Researcher: The target is the divalent-cation tolerance protein CutA from Pseudomonadota: MAVIAVLTNLPDSETAFNLAREVVHLRLAACANVLAPATSFYRWEGREEQATEVPVLIKSTPECYVRLESAIRKLHPYSLPEIIAWPLEGSPAYLRWVEQECQPEGAAVPKP

The starting design is a 71-residue minibinder: NNGGKTQYELNEEAAERMLVVFKAWYEKQRAKILAAYASGEITKGEMDEQLAALQAEYERIQRAIREAVNQ

Predicted complex (target, then binder):
Amino acid sequence: MAVIAVLTNLPDSETAFNLAREVVHLRLAACANVLAPATSFYRWEGREEQATEVPVLIKSTPECYVRLESAIRKLHPYSLPEIIAWPLEGSPAYLRWVEQECQPEGAAVPKP
Amino acid sequence: NNGGKTQYELNEEAAERMLVVFKAWYEKQRAKILAAYASGEITKGEMDEQLAALQAEYERIQRAIREAVNQ
């Protein structure tokens, strides 16, 4: 069972909720947690900046990753969104549930 | 912006990154199976079956990642 976490930071709760809802709806993620707001410190175009951001922690699979990243880029308001991923360990039942809920082709349903 | 990259080029880069992450995961799973044999938890026959199944899963997932590039 291969499961990954994906983290992205959104500028506000509305965009975070929309992204979380959509990636789960598309079956590109089993779960997306919209976390408490964070203070981000970074350098951008030669300047040190600070912003409040809303992290979204996504549980998905390697099979879904390419489509998931593409969906995040389309839904994210930034031109250079933070999108990072790493493999997860966890309880076998939870990891199996993540694998079962994710569809590599997205929300496609076979038609008779 | 993405430096003028096409969606195909972005997909290719995403796939390459995920293949690297997933290869590391695969090697870890393989090591667990080998250790289980070395400790006596499983037989050689069981190890061989588990390694073959892991290899087939790895190849299937690699194909799925690469196929998404051509979307």

Modeller: All structures and effects on binding here are computed, reflecting how a prediction model rates the interface, and none is measured.

Researcher: In the binder's first helix, Val21 rests against the target's Pro87. What does V21L do?

Modeller: It brings a predicted gain and becomes the working design. Leu21 keeps Pro87 and also reaches the target's Trp86, so the longer side chain probably covers more of this nonpolar stretch of strand.

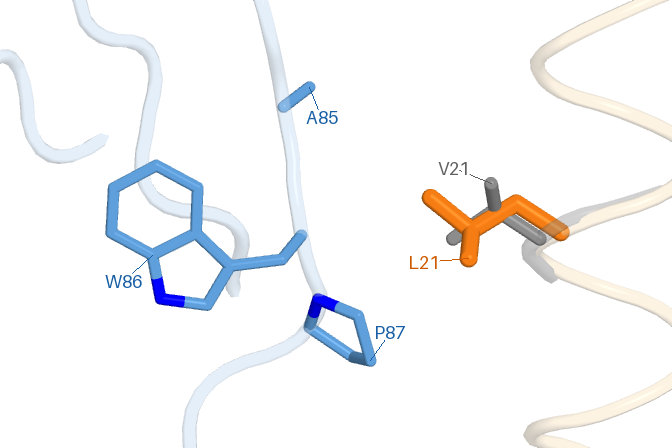
V21L beside the target's Ala85, Trp86 and Pro87, with the old side chain gray, the new one orange and target residues blue. Only one of the repeated predictions is pictured each time, with dashes for its possible hydrogen bonds; the discussion ignores those that don't recur across predictions.

Researcher: Glu57, in the binder's second helix, lies near the target's Glu99, another negative charge. How does E57R fare?

Modeller: Predicted affinity is about the same, and Glu57 stays. Arg57 forms salt bridges with the target's Glu63 and Glu99, and the binder's Phe22 picks up the target's Ile4. However, the binder's Arg60 loses its bridge to Glu63, so the changes may cancel.

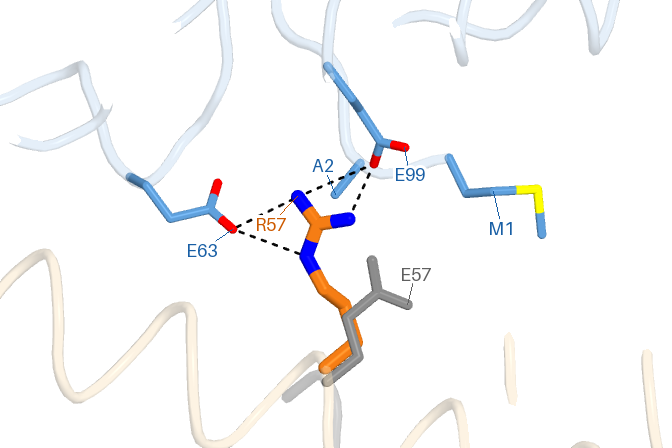
E57R with the target's Met1, Ala2, Glu63 and Glu99.

Researcher: The binder's Met18, in the first helix, nestles against the target's Ile4, Pro62 and Tyr65. What about M18D?

Modeller: That is a large predicted loss, and the model cannot place the binder with confidence. Burying a short, charged side chain in this hydrophobic patch would probably cost aspartate its surrounding water with little in return.

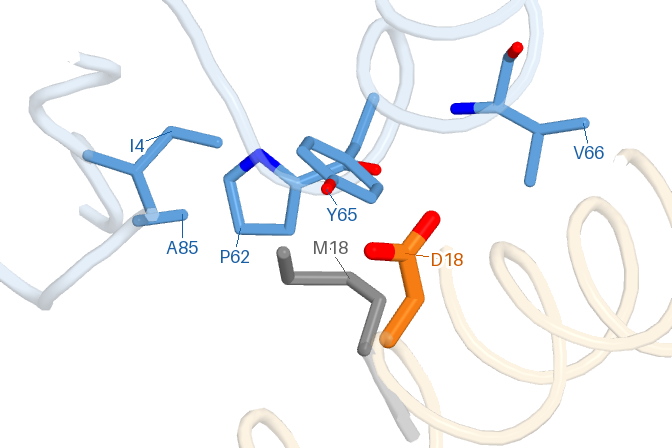
M18D laid onto the earlier design's pose, near the target's Ile4, Pro62 and Tyr65.

Researcher: The binder's Leu21 covers the target's Trp86 and Pro87. What happens with L21P?

Modeller: It scores far below the working design, with no reliable binding pose. Proline lacks the backbone NH needed for helical hydrogen bonding, so it probably distorts the helix while also giving up leucine's reach.

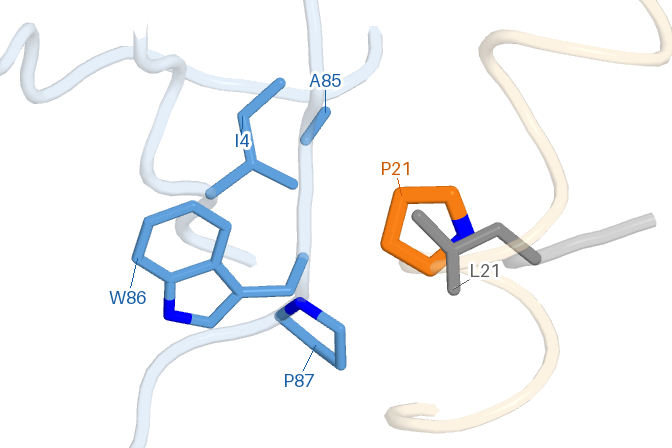
L21P laid onto the earlier design's pose, near the target's Trp86 and Pro87.

Researcher: Ala15, also in the binder's first helix, only grazes the target's Val66. And A15L?

Modeller: It is predicted to weaken binding greatly. Leu15 still only grazes Val66, while the binder's Met18 loses the target's Ile4. The added bulk may disturb how the helix sits, though these contacts hardly explain so large a drop.

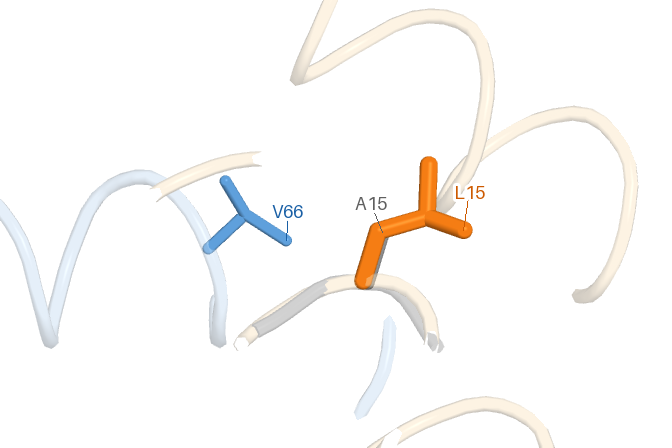
A15L beside the target's Val66.

Researcher: Take M18W with A68W. The binder's Met18 meets the target's Ile4, Pro62 and Tyr65, and Ala68, in its second helix, meets Val66.

Modeller: This variant is far less likely to bind, by the model, and its placement is uncertain. Tryptophan may be too bulky for either site, but the paired edits leave the blame unassigned.

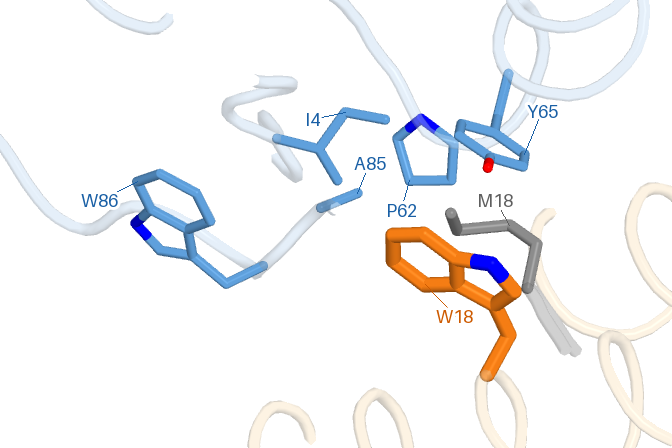
M18W with the target's Ile4, Pro62, Tyr65, Ala85 and Trp86.

Researcher: Glu46, in the binder's second helix, has no consistent contact with the target. What comes of E46Q?

Modeller: The prediction is essentially unchanged, and the edit is not kept. Gln46 makes no lasting contact either, so the charge here probably matters little.

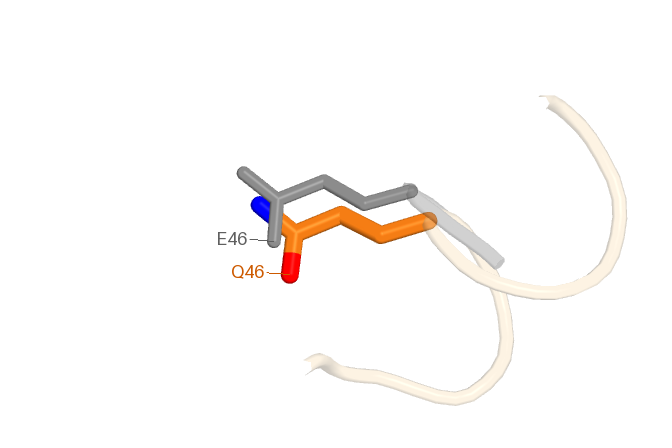
E46Q, with no target residue close enough to be drawn.

Researcher: How about R17F with Q71N? The binder's Arg17, in the first helix, forms a salt bridge with the target's Glu69 but lies near the like-charged Arg73. Its terminal Gln71 brushes the target's Arg67.

Modeller: Predicted affinity is higher, and both edits enter the working design. Phe17 lies against the target's Tyr65 and Ala85, while Asn71 still just brushes Arg67. Nonpolar packing may be worth more than a salt bridge offset by repulsion, but neither edit is isolated here.

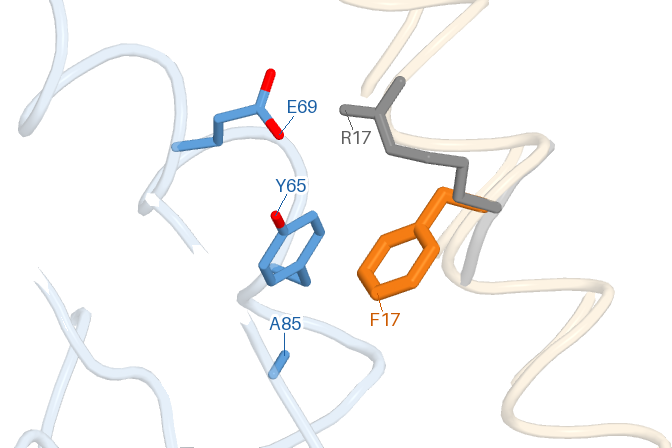
R17F with the target's Tyr65, Glu69 and Ala85.

Researcher: At the binder's other end, Asn1 skims the target's Ser79. What does N1Q do?

Modeller: It scores level with the working design, so Asn1 remains. Gln1 skims Ser79 too, as might be expected of a similar side chain on a loose end. The binder's Arg60 gains a salt bridge to the target's Glu99, without evident benefit.

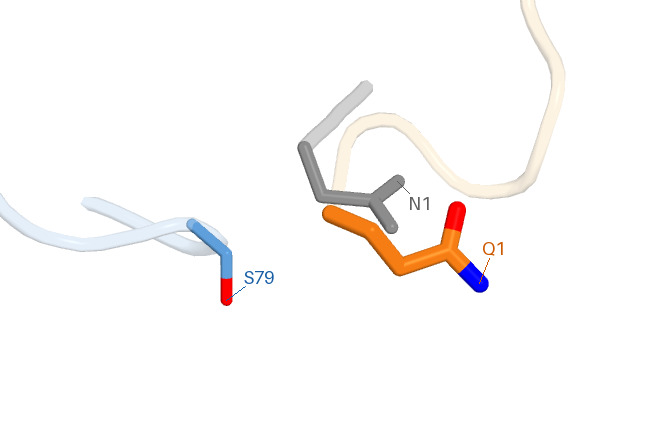
N1Q beside the target's Ser79.

Researcher: What if the binder's Met18, against the target's Ile4, Pro62 and Tyr65, takes the edit M18A?

Modeller: The result is a predicted loss. Ala18 retains only Tyr65. The binder also loses hydrogen bonds from Gln7 to the target's Ser70 and from Glu57 to the target's Met1 backbone, plus the salt bridge from Lys32 to the target's Glu89. Alanine is nonpolar but probably too short to fill the patch and steady the interface.

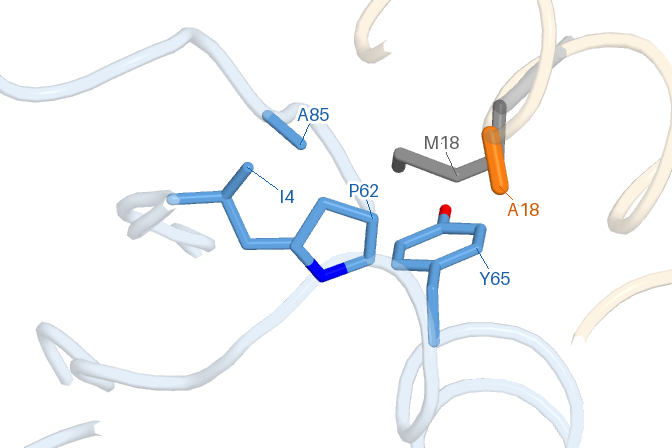
M18A with the target's Ile4, Pro62, Tyr65 and Ala85.

Researcher: Consider I61A with A68K, both in the binder's second helix. Ile61 touches the target's Pro62 and Glu63, and Ala68 touches Val66 and Arg67.

Modeller: Together they are predicted to weaken binding. Ala61 keeps Glu63 but loses Pro62. Lys68 keeps alanine's partners and adds the target's Pro104 and a salt bridge to Glu105, although the binder's Glu67 now lies near that same negative charge. Uncovering Pro62 may outweigh the new bridge, but either edit could be responsible.

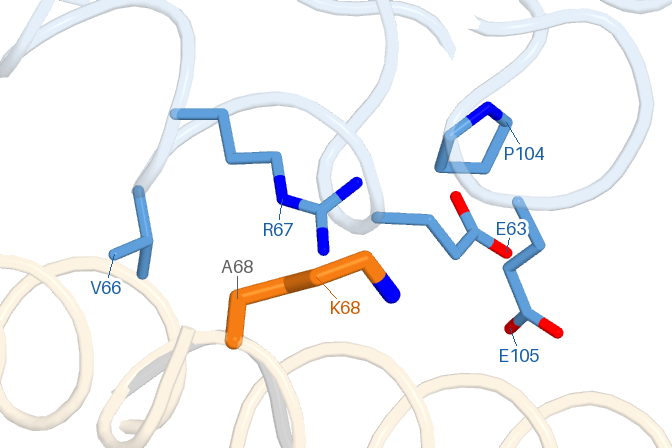
A68K with the target's Val66, Arg67, Pro104 and Glu105.

Researcher: With Phe17 now present, the binder's Leu21 still sits on the target's Trp86 and Pro87. How does L21P fare in this setting?

Modeller: Predicted affinity is again far lower, and no dependable pose emerges. Phe17 apparently cannot make up for a proline within the helix.

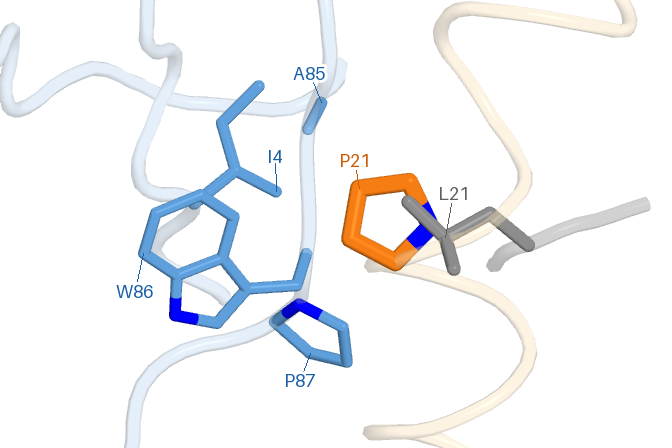
L21P laid onto the earlier design's pose, near the target's Ala85, Trp86 and Pro87.

Researcher: And N1L with V69Y? The binder's Asn1 skims the target's Ser79, and Val69, late in its second helix, has only slight contact with the target's Val66.

Modeller: The pair gives a large predicted loss. Leu1 finds no steady partner, Tyr69 still scarcely meets Val66, and the binder's Ala68 loses the target's Arg67. Tyrosine might shift the helix end, but the edits are not separated and the contacts explain little.

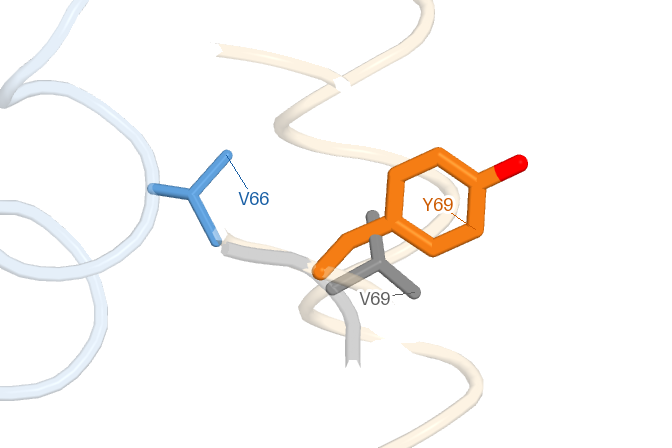
V69Y beside the target's Val66.

Researcher: Phe22, in the binder's first helix, presses on the target's Ala2 and Pro62. What about F22M?

Modeller: It is predicted to strengthen binding and joins the working design. Met22 keeps only Pro62, and the binder's Arg60 loses a salt bridge to the target's Glu63, so the contacts don't explain the gain. A flexible chain may simply fit better than a rigid ring.

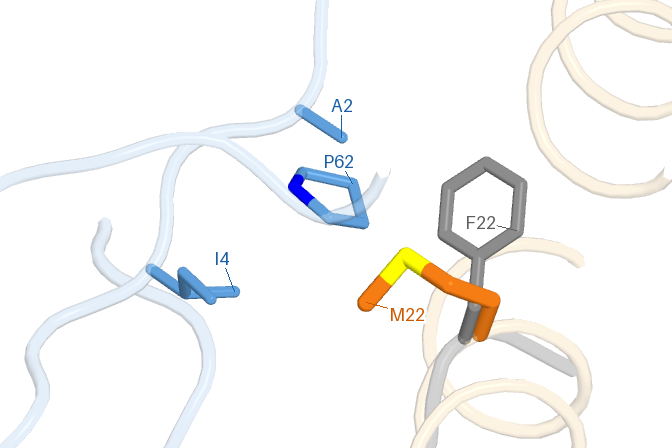
F22M with the target's Ala2, Ile4 and Pro62.

Researcher: The binder's Phe17 lies against the target's Tyr65 and Ala85. What does F17L do?

Modeller: It scores below the working design. Leu17 holds Tyr65 but no longer reaches Ala85. This single edit suggests that the ring spans the target's helix and strand better than a smaller hydrophobic group does.

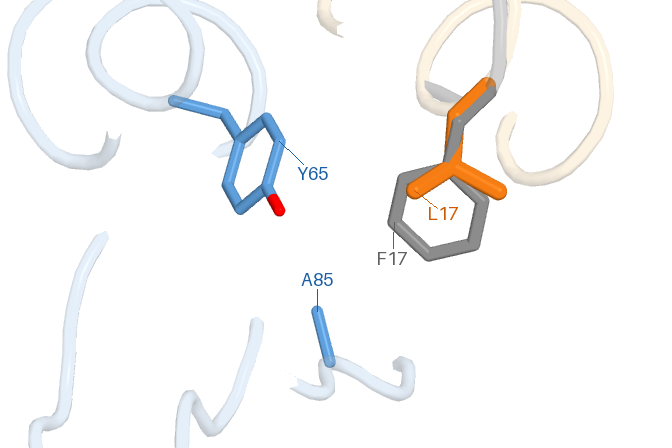
F17L with the target's Tyr65 and Ala85.

Researcher: The binder's Glu57 rests on the target's Met1 and hydrogen-bonds to its backbone, while still near Glu99. What happens with E57S?

Modeller: Predicted affinity holds about steady, so Glu57 is retained. Ser57 has only glancing contact with Met1, giving up the hydrogen bond along with the repulsion. Since arginine also makes little difference, this position seems tolerant.

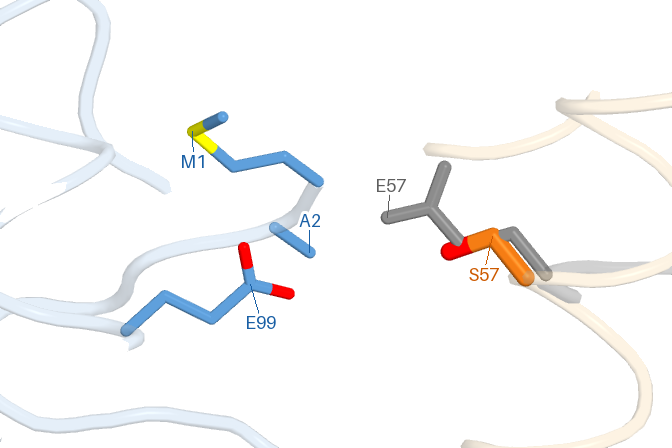
E57S with the target's Met1, Ala2 and Glu99.

Researcher: What about A14L with L21M, both in the binder's first helix? Ala14 sits against the target's Tyr65 and Val66, and Leu21 against Trp86 and Pro87.

Modeller: This variant is less likely to bind, by the model. Leu14 keeps Val66 but trades Tyr65 for Glu69. Met21 adds Ala85 to leucine's partners, and the binder's Asn11 gains a hydrogen bond to the target's Ser70. Leu14 may crowd a snug site despite these additions, though Met21 could also contribute to the loss.

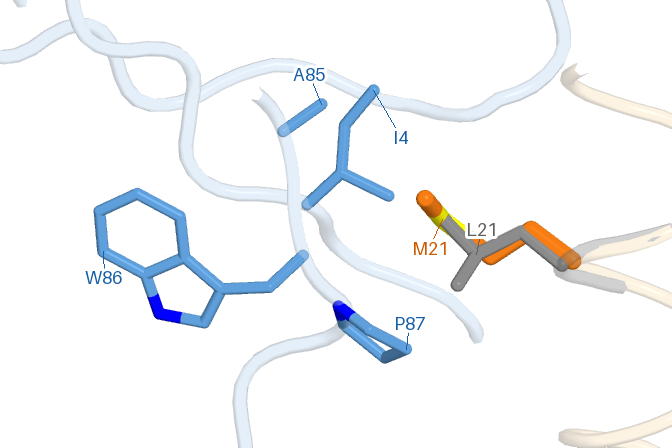
L21M with the target's Ile4, Ala85, Trp86 and Pro87.

Researcher: Which design comes out best overall?

Modeller: The one carrying V21L, R17F, Q71N and F22M, which scores far above the start and has a confidently predicted interface: NNGGKTQYELNEEAAEFMLVLMKAWYEKQRAKILAAYASGEITKGEMDEQLAALQAEYERIQRAIREAVNN

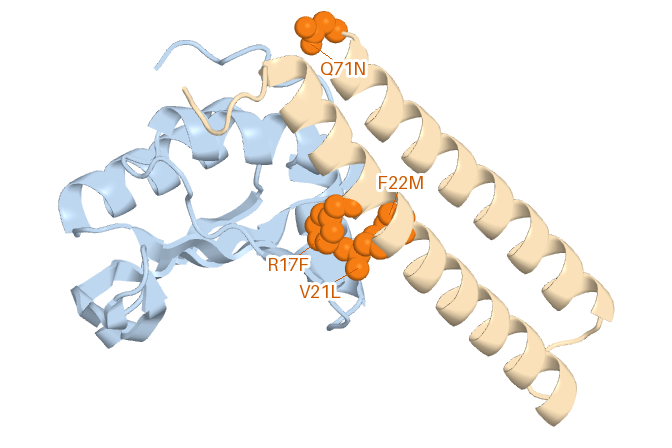
The whole final complex, with the target pale blue, the binder pale orange and side chains that differ from the start as orange spheres.

Researcher: What does this target want from a binder?

Modeller: The predictions favor a well-fitted hydrophobic face on the binder's first helix. That means an aromatic ring at 17 across the target's Tyr65 and Ala85, methionine at 18 against Ile4, Pro62 and Tyr65, leucine at 21 on Trp86 and Pro87, and flexible methionine at 22 on Pro62. They favor a small residue at 15 and, less certainly because those edits are paired, alanine at 14 and 68 and isoleucine at 61.

Polar links surround this core, from the binder's Gln7 to the target's Ser70 and from its Lys28 and Lys32 to the target's Glu89, though no variant edits them. Changing the charge at 46 or 57 makes little predicted difference. The predictions argue against proline at 21, aspartate or alanine at 18, and assuming that more bulk or more contacts will mean a better fit.